# Binder residues at a helix-turn-helix surface: a mutational series

The surface covered by the binder was formed mainly by one helix of the target, with a neighbouring helix and the loop before the first helix at its edges. It offered a greasy patch (leucine, phenylalanine, alanine) beside glutamates, a histidine, a serine and a lysine. The target was a metagenomic protein annotated as a DNA-binding, helix-turn-helix domain protein, and the sequence may be one domain of it.

Target sequence: MTDEVKITRQRGGNHHPLSVRLFILEHLESVGEDYIASMHRAFKDALDRVALEKGRRRRYHKPRYHSFEVKVNMLAREGLVEFTGREEESDRHQFDNWPVKPLRRYYRLK

The binder was a nanobody, numbered sequentially along the chain shown.

Starting design: QVQLQESGGGLVQAGGSLRLSCAASGNTFNILSMGWYRQAPGKEREFVAAIFYNGNTRYADSVKGRFTISRDNAKNTVYLQMNSLKPEDTAVYYCASNFGEYWGQGTQVTVSS

Backbone model:
Amino acid sequence: MTDEVKITRQRGGNHHPLSVRLFILEHLESVGEDYIASMHRAFKDALDRVALEKGRRRRYHKPRYHSFEVKVNMLAREGLVEFTGREEESDRHQFDNWPVKPLRRYYRLK
Amino acid sequence: QVQLQESGGGLVQAGGSLRLSCAASGNTFNILSMGWYRQAPGKEREFVAAIFYNGNTRYADSVKGRFTISRDNAKNTVYLQMNSLKPEDTAVYYCASNFGEYWGQGTQVTVSS
């Protein structure tokens, strides 16, 4: 089996069907406002729910945080979501971050 | 592609109840919300109710307390329970996914005095 065939099968087998862009818009409509890490966790949970509903043995491959963050930033540049002005310091375990405390910046539909 | 099929419309007396159903088929994995809109003759189509992937719901002010939207995930079906119906609820009711990405053909609801 060639490398092209292996790559295609690997991507095709675990490639998730759920649009990240559509999810962000629908999620913010449903909850009002949220921060990126929370939306990312909700997206990953939604993927697991879709896999369960479809009877899949294997869970879908999930996007990394940065990839998800890029989508939120693109929607903001397009004027479809906006930063609400609300920020919170995260009390999360340091393992999640650099020595600088991460900030939770909340977004909503514009 | 997604197909939406409404059912459950009909004629009912004022004060009565009716339950609409909307079954989704096809490529349903990207359906993140489903909802109901209605259009009375000579009027613009208006939002009635929606249910989101996470179970949250929304209702138009005119139907709050009387209508209930629910979802059966196993059947890819949403329901609109309409209670305490009024003549002004008379309309063609349309099922829609993702705020109108896909539409059903509509089902007539007629509420007589």

In the starting model, CDR1 residues F29, N30, L32 and S33 lay over target residues P17, L18, S19, L22, F23, E26 and K54. In CDR2, Y53 reached target F23, H27 and A46, while F52, N54, N56 and R58 met E29 and S30. F99 of CDR3 packed on E29. Structures and outcomes alike were computed, not measured: each verdict on binding is a prediction that rests on scoring a modelled interface.

## 1. N98R in CDR3

The first mutant carried N98R, and its predicted effect was negative. In the starting design, N98 made only slight contact with target L22 and E26. R98 packed on target E29 and formed a salt bridge with it, a natural pairing of opposite charges. The binder also shifted, however, and N30 lost its hydrogen bond to the backbone of target S19. The new salt bridge apparently did not make up for the altered placement. The starting design remained the running best.

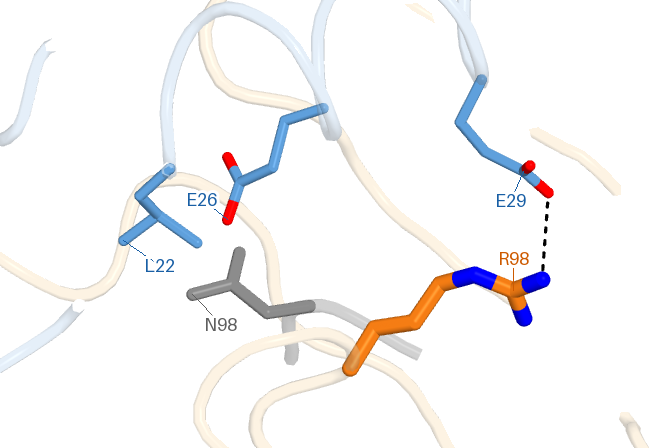
Close-up of N98R, with the old side chain in gray, the new one in orange and target residues L22, E26 and E29 in blue. In every panel, a dashed line is a polar contact in that particular model; a bond that most other predictions lack is treated as absent in the text.

## 2. F52W in CDR2

The replacement F52W also had a negative predicted effect. F52 packed on target E29 and S30. W52 kept both contacts, added packing on target E26 and hydrogen-bonded to that residue's side chain and backbone. Meanwhile, the neighbouring Y53 lost its packing on target H27. The larger aromatic ring may have gained its contacts at Y53's expense, though the contacts alone do not settle the matter. F52 was retained.

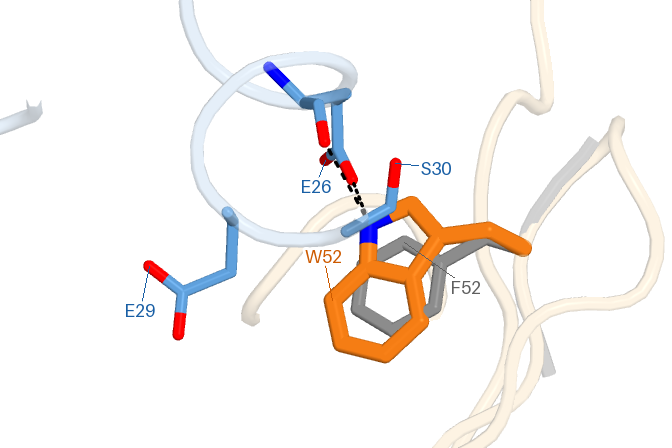
Close-up of F52W, with target residues E26, E29 and S30.

## 3. F29S in CDR1

For F29S, the predicted effect was positive. F29 had packed on target P17 and K54, at the edge of the interface. S29 still packed on P17 and exchanged the packing on K54 for a hydrogen bond. A small polar side chain probably suits a site beside a charged lysine better than a bulky, greasy ring does. The F29S mutant became the running best.

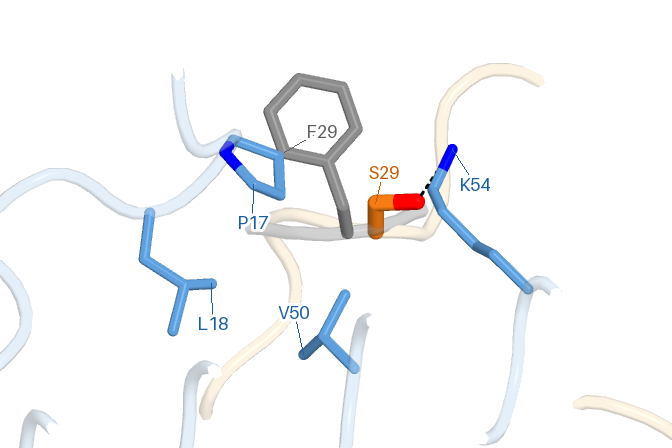
Close-up of F29S, with target residues P17, L18, V50 and K54.

## 4. Y53F in CDR2

Y53F removed a single hydroxyl group, and the predicted effect was strongly negative. In the running best, Y53 packed on target F23, H27 and A46 and hydrogen-bonded to H27. The model did not settle on a trustworthy placement for the mutant, so no new contacts can be described. As phenylalanine keeps the aromatic ring, the likely loss was the hydroxyl's polar contribution near H27. Y53 stayed.

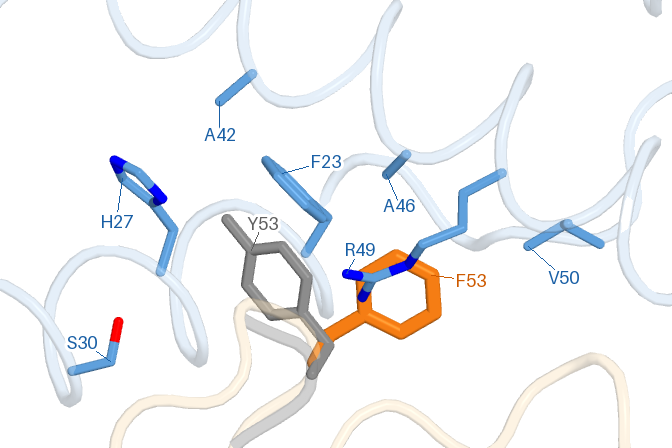
Close-up of Y53F, with target residues F23, H27, S30, A42, A46, R49 and V50.

## 5. Y53W in CDR2

At the same position, Y53W was predicted to have a strongly negative effect. Tryptophan is aromatic and can hydrogen-bond, but it is larger than tyrosine and differently shaped. Once more the modelled placement was too uncertain for its contacts to be read. The pocket around target F23, H27 and A46 may not accommodate the extra bulk. The running best was unchanged.

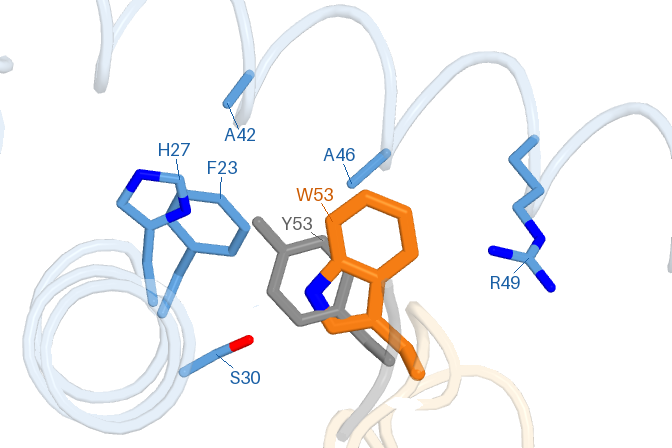
Close-up of Y53W, with target residues F23, H27, S30, A42, A46 and R49.

## 6. L32P in CDR1

L32P gave a mutant whose predicted effect was strongly negative. L32 had packed on target L22, F23 and E26, placing a greasy side chain against the hydrophobic patch. Proline is smaller and stiffens the backbone, so it probably could not fill the same space. No reliable pose emerged to show what P32 touched. L32 was kept.

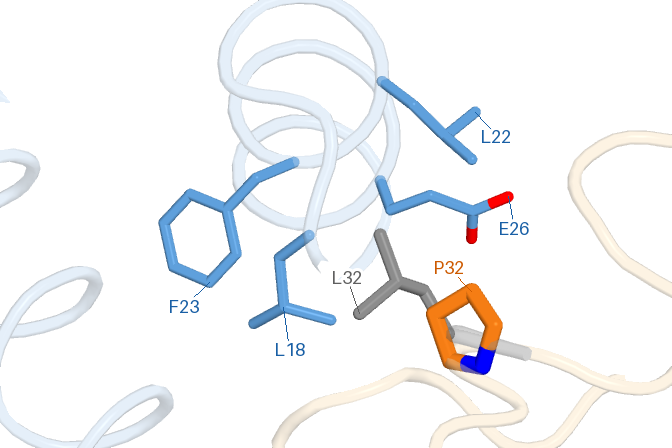
Close-up of L32P, laid onto the earlier design's pose, with target residues L18, L22, F23 and E26.

## 7. S33F in CDR1

The next replacement, S33F, had a strongly negative predicted effect. S33 is a small residue that hydrogen-bonded to target E26. Phenylalanine cannot make that side-chain hydrogen bond, and it puts a large nonpolar ring near a negative charge. Either change could account for the result, and the uncertain pose does not separate them. The running best kept S33.

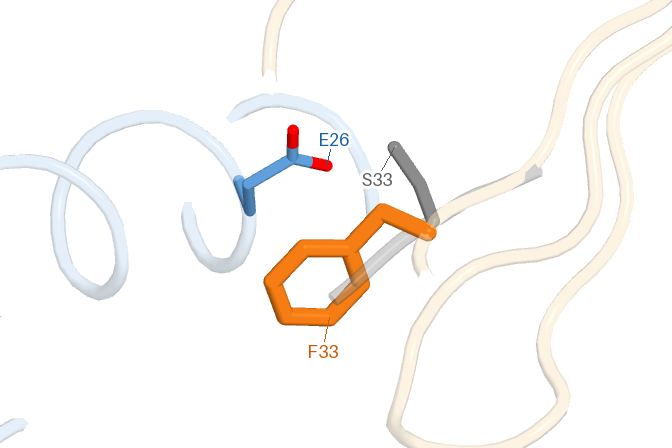
Close-up of S33F, laid onto the earlier design's pose, with target residue E26.

## 8. R58A in CDR2

Shortening the side chain with R58A was strongly negative in predicted effect. R58 had hydrogen-bonded to the backbone of target E29. Alanine has no polar side-chain group with which to replace that bond, which is the simplest explanation. The mutant's own placement could not be modelled with confidence. R58 therefore remained.

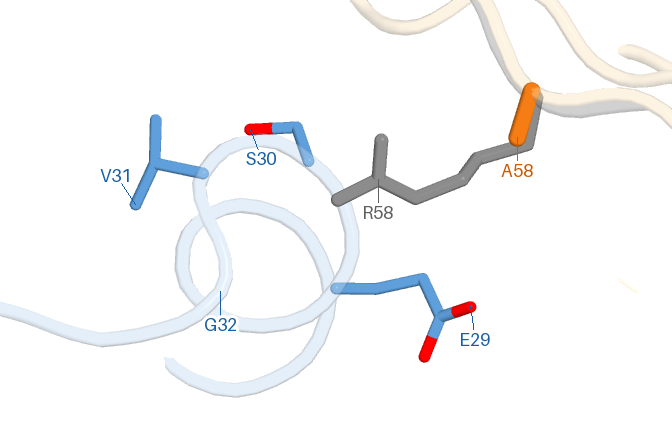
Close-up of R58A, laid onto the earlier design's pose, with target residues E29, S30, V31 and G32.

## 9. L32R in CDR1

L32R placed a positive charge where leucine had packed on target L22, F23 and E26; the predicted effect was strongly negative. An arginine might have been expected to pair with E26, but no dependable pose showed such a contact. The cost of setting a charge against L22 and F23 probably dominated. The running best stood.

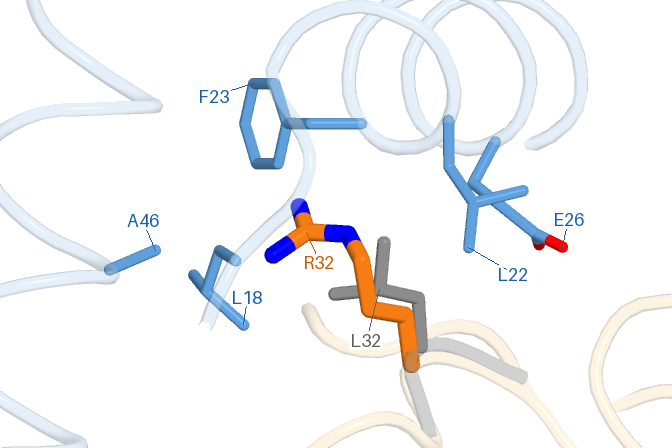
Close-up of L32R, laid onto the earlier design's pose, with target residues L18, L22, F23, E26 and A46.

## 10. L32H in CDR1

With L32H, the predicted effect was again strongly negative. Histidine has a ring of moderate size, but it is far more polar than leucine. It was probably a poor match for the greasy surface of target L22 and F23. As the model reached no firm placement, H32's contacts remain unknown. L32 was retained.

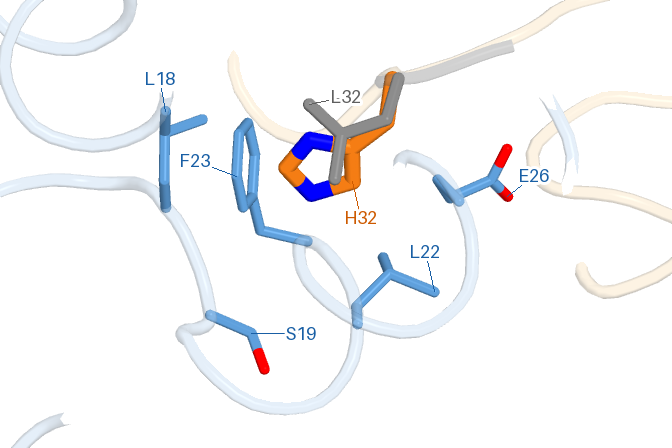
Close-up of L32H, laid onto the earlier design's pose, with target residues L18, S19, L22, F23 and E26.

## 11. S33N in CDR1

S33N was a gentler change than S33F, yet its predicted effect was also strongly negative. Asparagine can hydrogen-bond, as S33 did to target E26, but it is larger. Polarity alone was evidently not enough, and the site may have little room to spare. The pose was too uncertain to test this idea. The running best did not change.

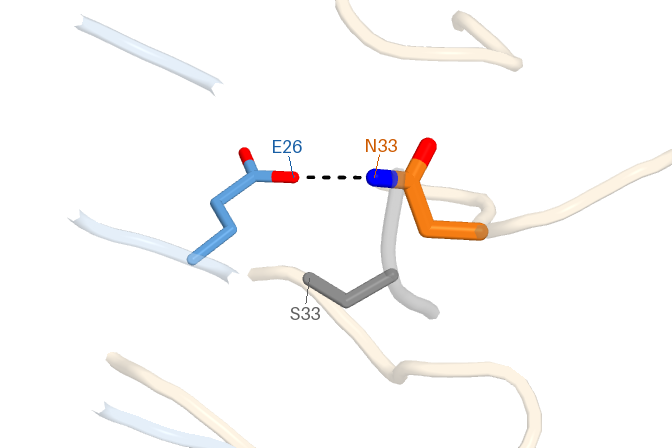
Close-up of S33N, with target residue E26.

## 12. N30R in CDR1

The predicted effect of N30R was positive. N30 had only grazed target P17, L18, S19 and L22 in the running best, and R30 touched just P17 and L18, equally lightly. Nearby, L32 gained packing on target L18, while S29 lost its hydrogen bond to K54. These small, opposing changes do not clearly explain the gain. The N30R mutant, which also carried S29, became the running best.

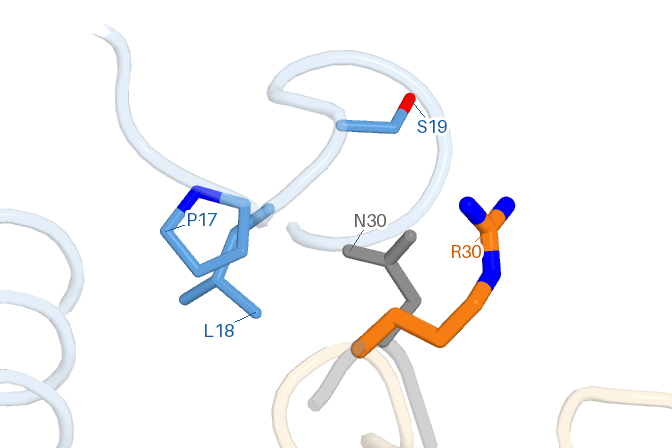
Close-up of N30R, with target residues P17, L18 and S19.

## 13. S29P in CDR1

S29P had a strongly negative predicted effect. S29 by now packed only on target P17. P29 held no steady contact with the target, and the whole binder moved in the model. Proline's rigidity may have disturbed the CDR1 loop, which would matter more than the one contact lost. S29 was kept.

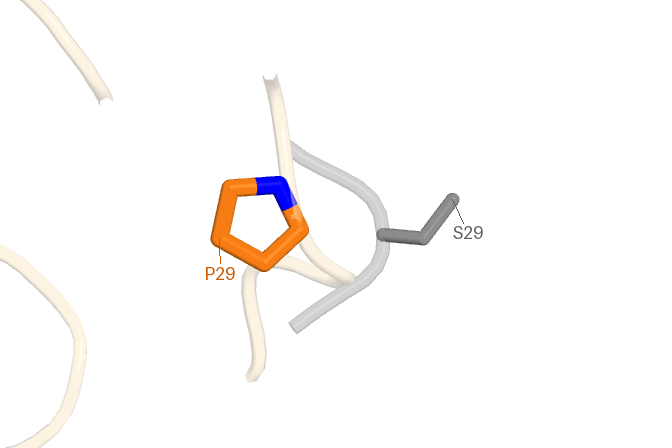
Close-up of S29P, with the old binder laid onto the new pose and no target residue close enough to be drawn.

## 14. F99L in CDR3

For F99L, the predicted effect was positive. F99 had packed on target L25, E26 and E29, and its backbone had hydrogen-bonded to E26. L99 packed on E26 and E29 only. The mutant thus improved in prediction with fewer listed contacts, which the contacts do not explain; perhaps a smaller greasy side chain fits this spot more easily. It became the running best.

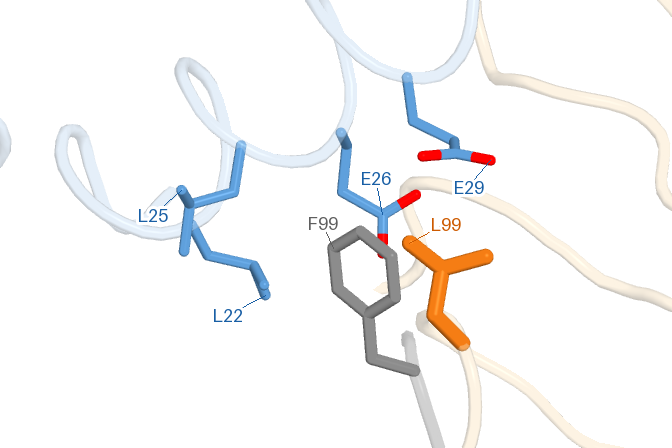
Close-up of F99L, with target residues L22, L25, E26 and E29.

## 15. Y53L in CDR2

Y53L had a strongly negative predicted effect. Y53 packed on target F23, H27 and A46 and hydrogen-bonded to H27. L53 packed on A46 and V50 instead, and its backbone hydrogen-bonded to R49; elsewhere, binder N73 gained packing on target E53. Leucine kept the greasy character but lost the aromatic ring and hydroxyl, and with them, it seems, the hold on F23 and H27. Y53 stayed.

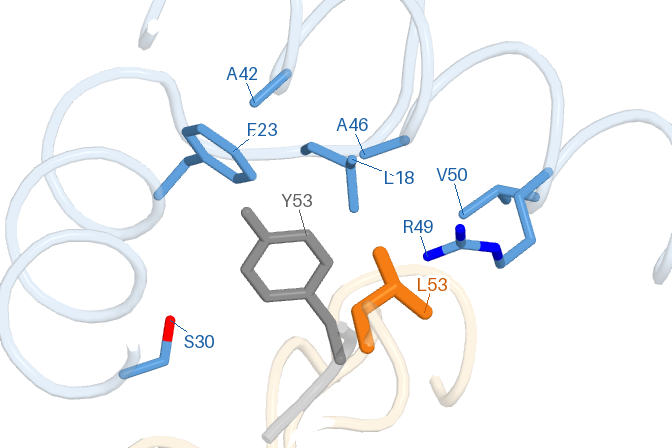
Close-up of Y53L, with target residues L18, F23, S30, A42, A46, R49 and V50.

## 16. L32S in CDR1

L32S was likewise strongly negative in predicted effect. L32 now packed on target L18, L22, F23 and E26. Serine is small and polar, and so offers little to a hydrophobic patch. The mutant had no confidently modelled pose. The F99L mutant remained the running best.

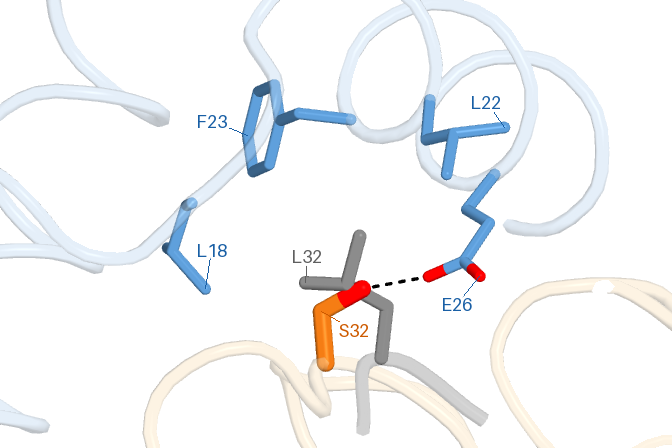
Close-up of L32S, with target residues L18, L22, F23 and E26.

## The final design

The overall best was the mutant carrying F29S/N30R/F99L, and its predicted improvement over the starting design was large.

Final design: QVQLQESGGGLVQAGGSLRLSCAASGNTSRILSMGWYRQAPGKEREFVAAIFYNGNTRYADSVKGRFTISRDNAKNTVYLQMNSLKPEDTAVYYCASNLGEYWGQGTQVTVSS

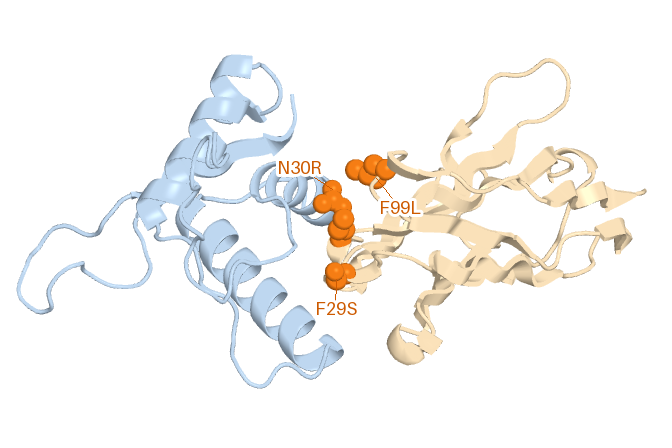
The whole final complex, with the target in pale blue, the binder in pale orange and the side chains that differ from the start as orange spheres.

## What this target wants from a binder

The predictions favored a greasy anchor at position 32: leucine packed on target L18, L22, F23 and E26, and proline, arginine, histidine and serine all fared far worse. Position 53 called for tyrosine, whose ring and hydroxyl together served target F23, H27 and A46; phenylalanine, tryptophan and leucine each fell short. Position 33 favored a small polar residue beside target E26, as both the bulky phenylalanine and the larger polar asparagine failed. At position 58, arginine's hydrogen bond to the backbone of E29 appeared worth keeping, though only alanine was tried.

The edges were more tolerant, but not freely so. Position 29 favored serine over phenylalanine and rejected proline. Arginine at 30 and leucine at 99 were each preferred to the original residue, for reasons the contacts leave open. F52 was preferred to tryptophan, and N98 to arginine, even though both replacements added contacts. The predictions therefore advise against judging a replacement by its new contacts alone, and against disturbing L32, S33 or Y53 to obtain them.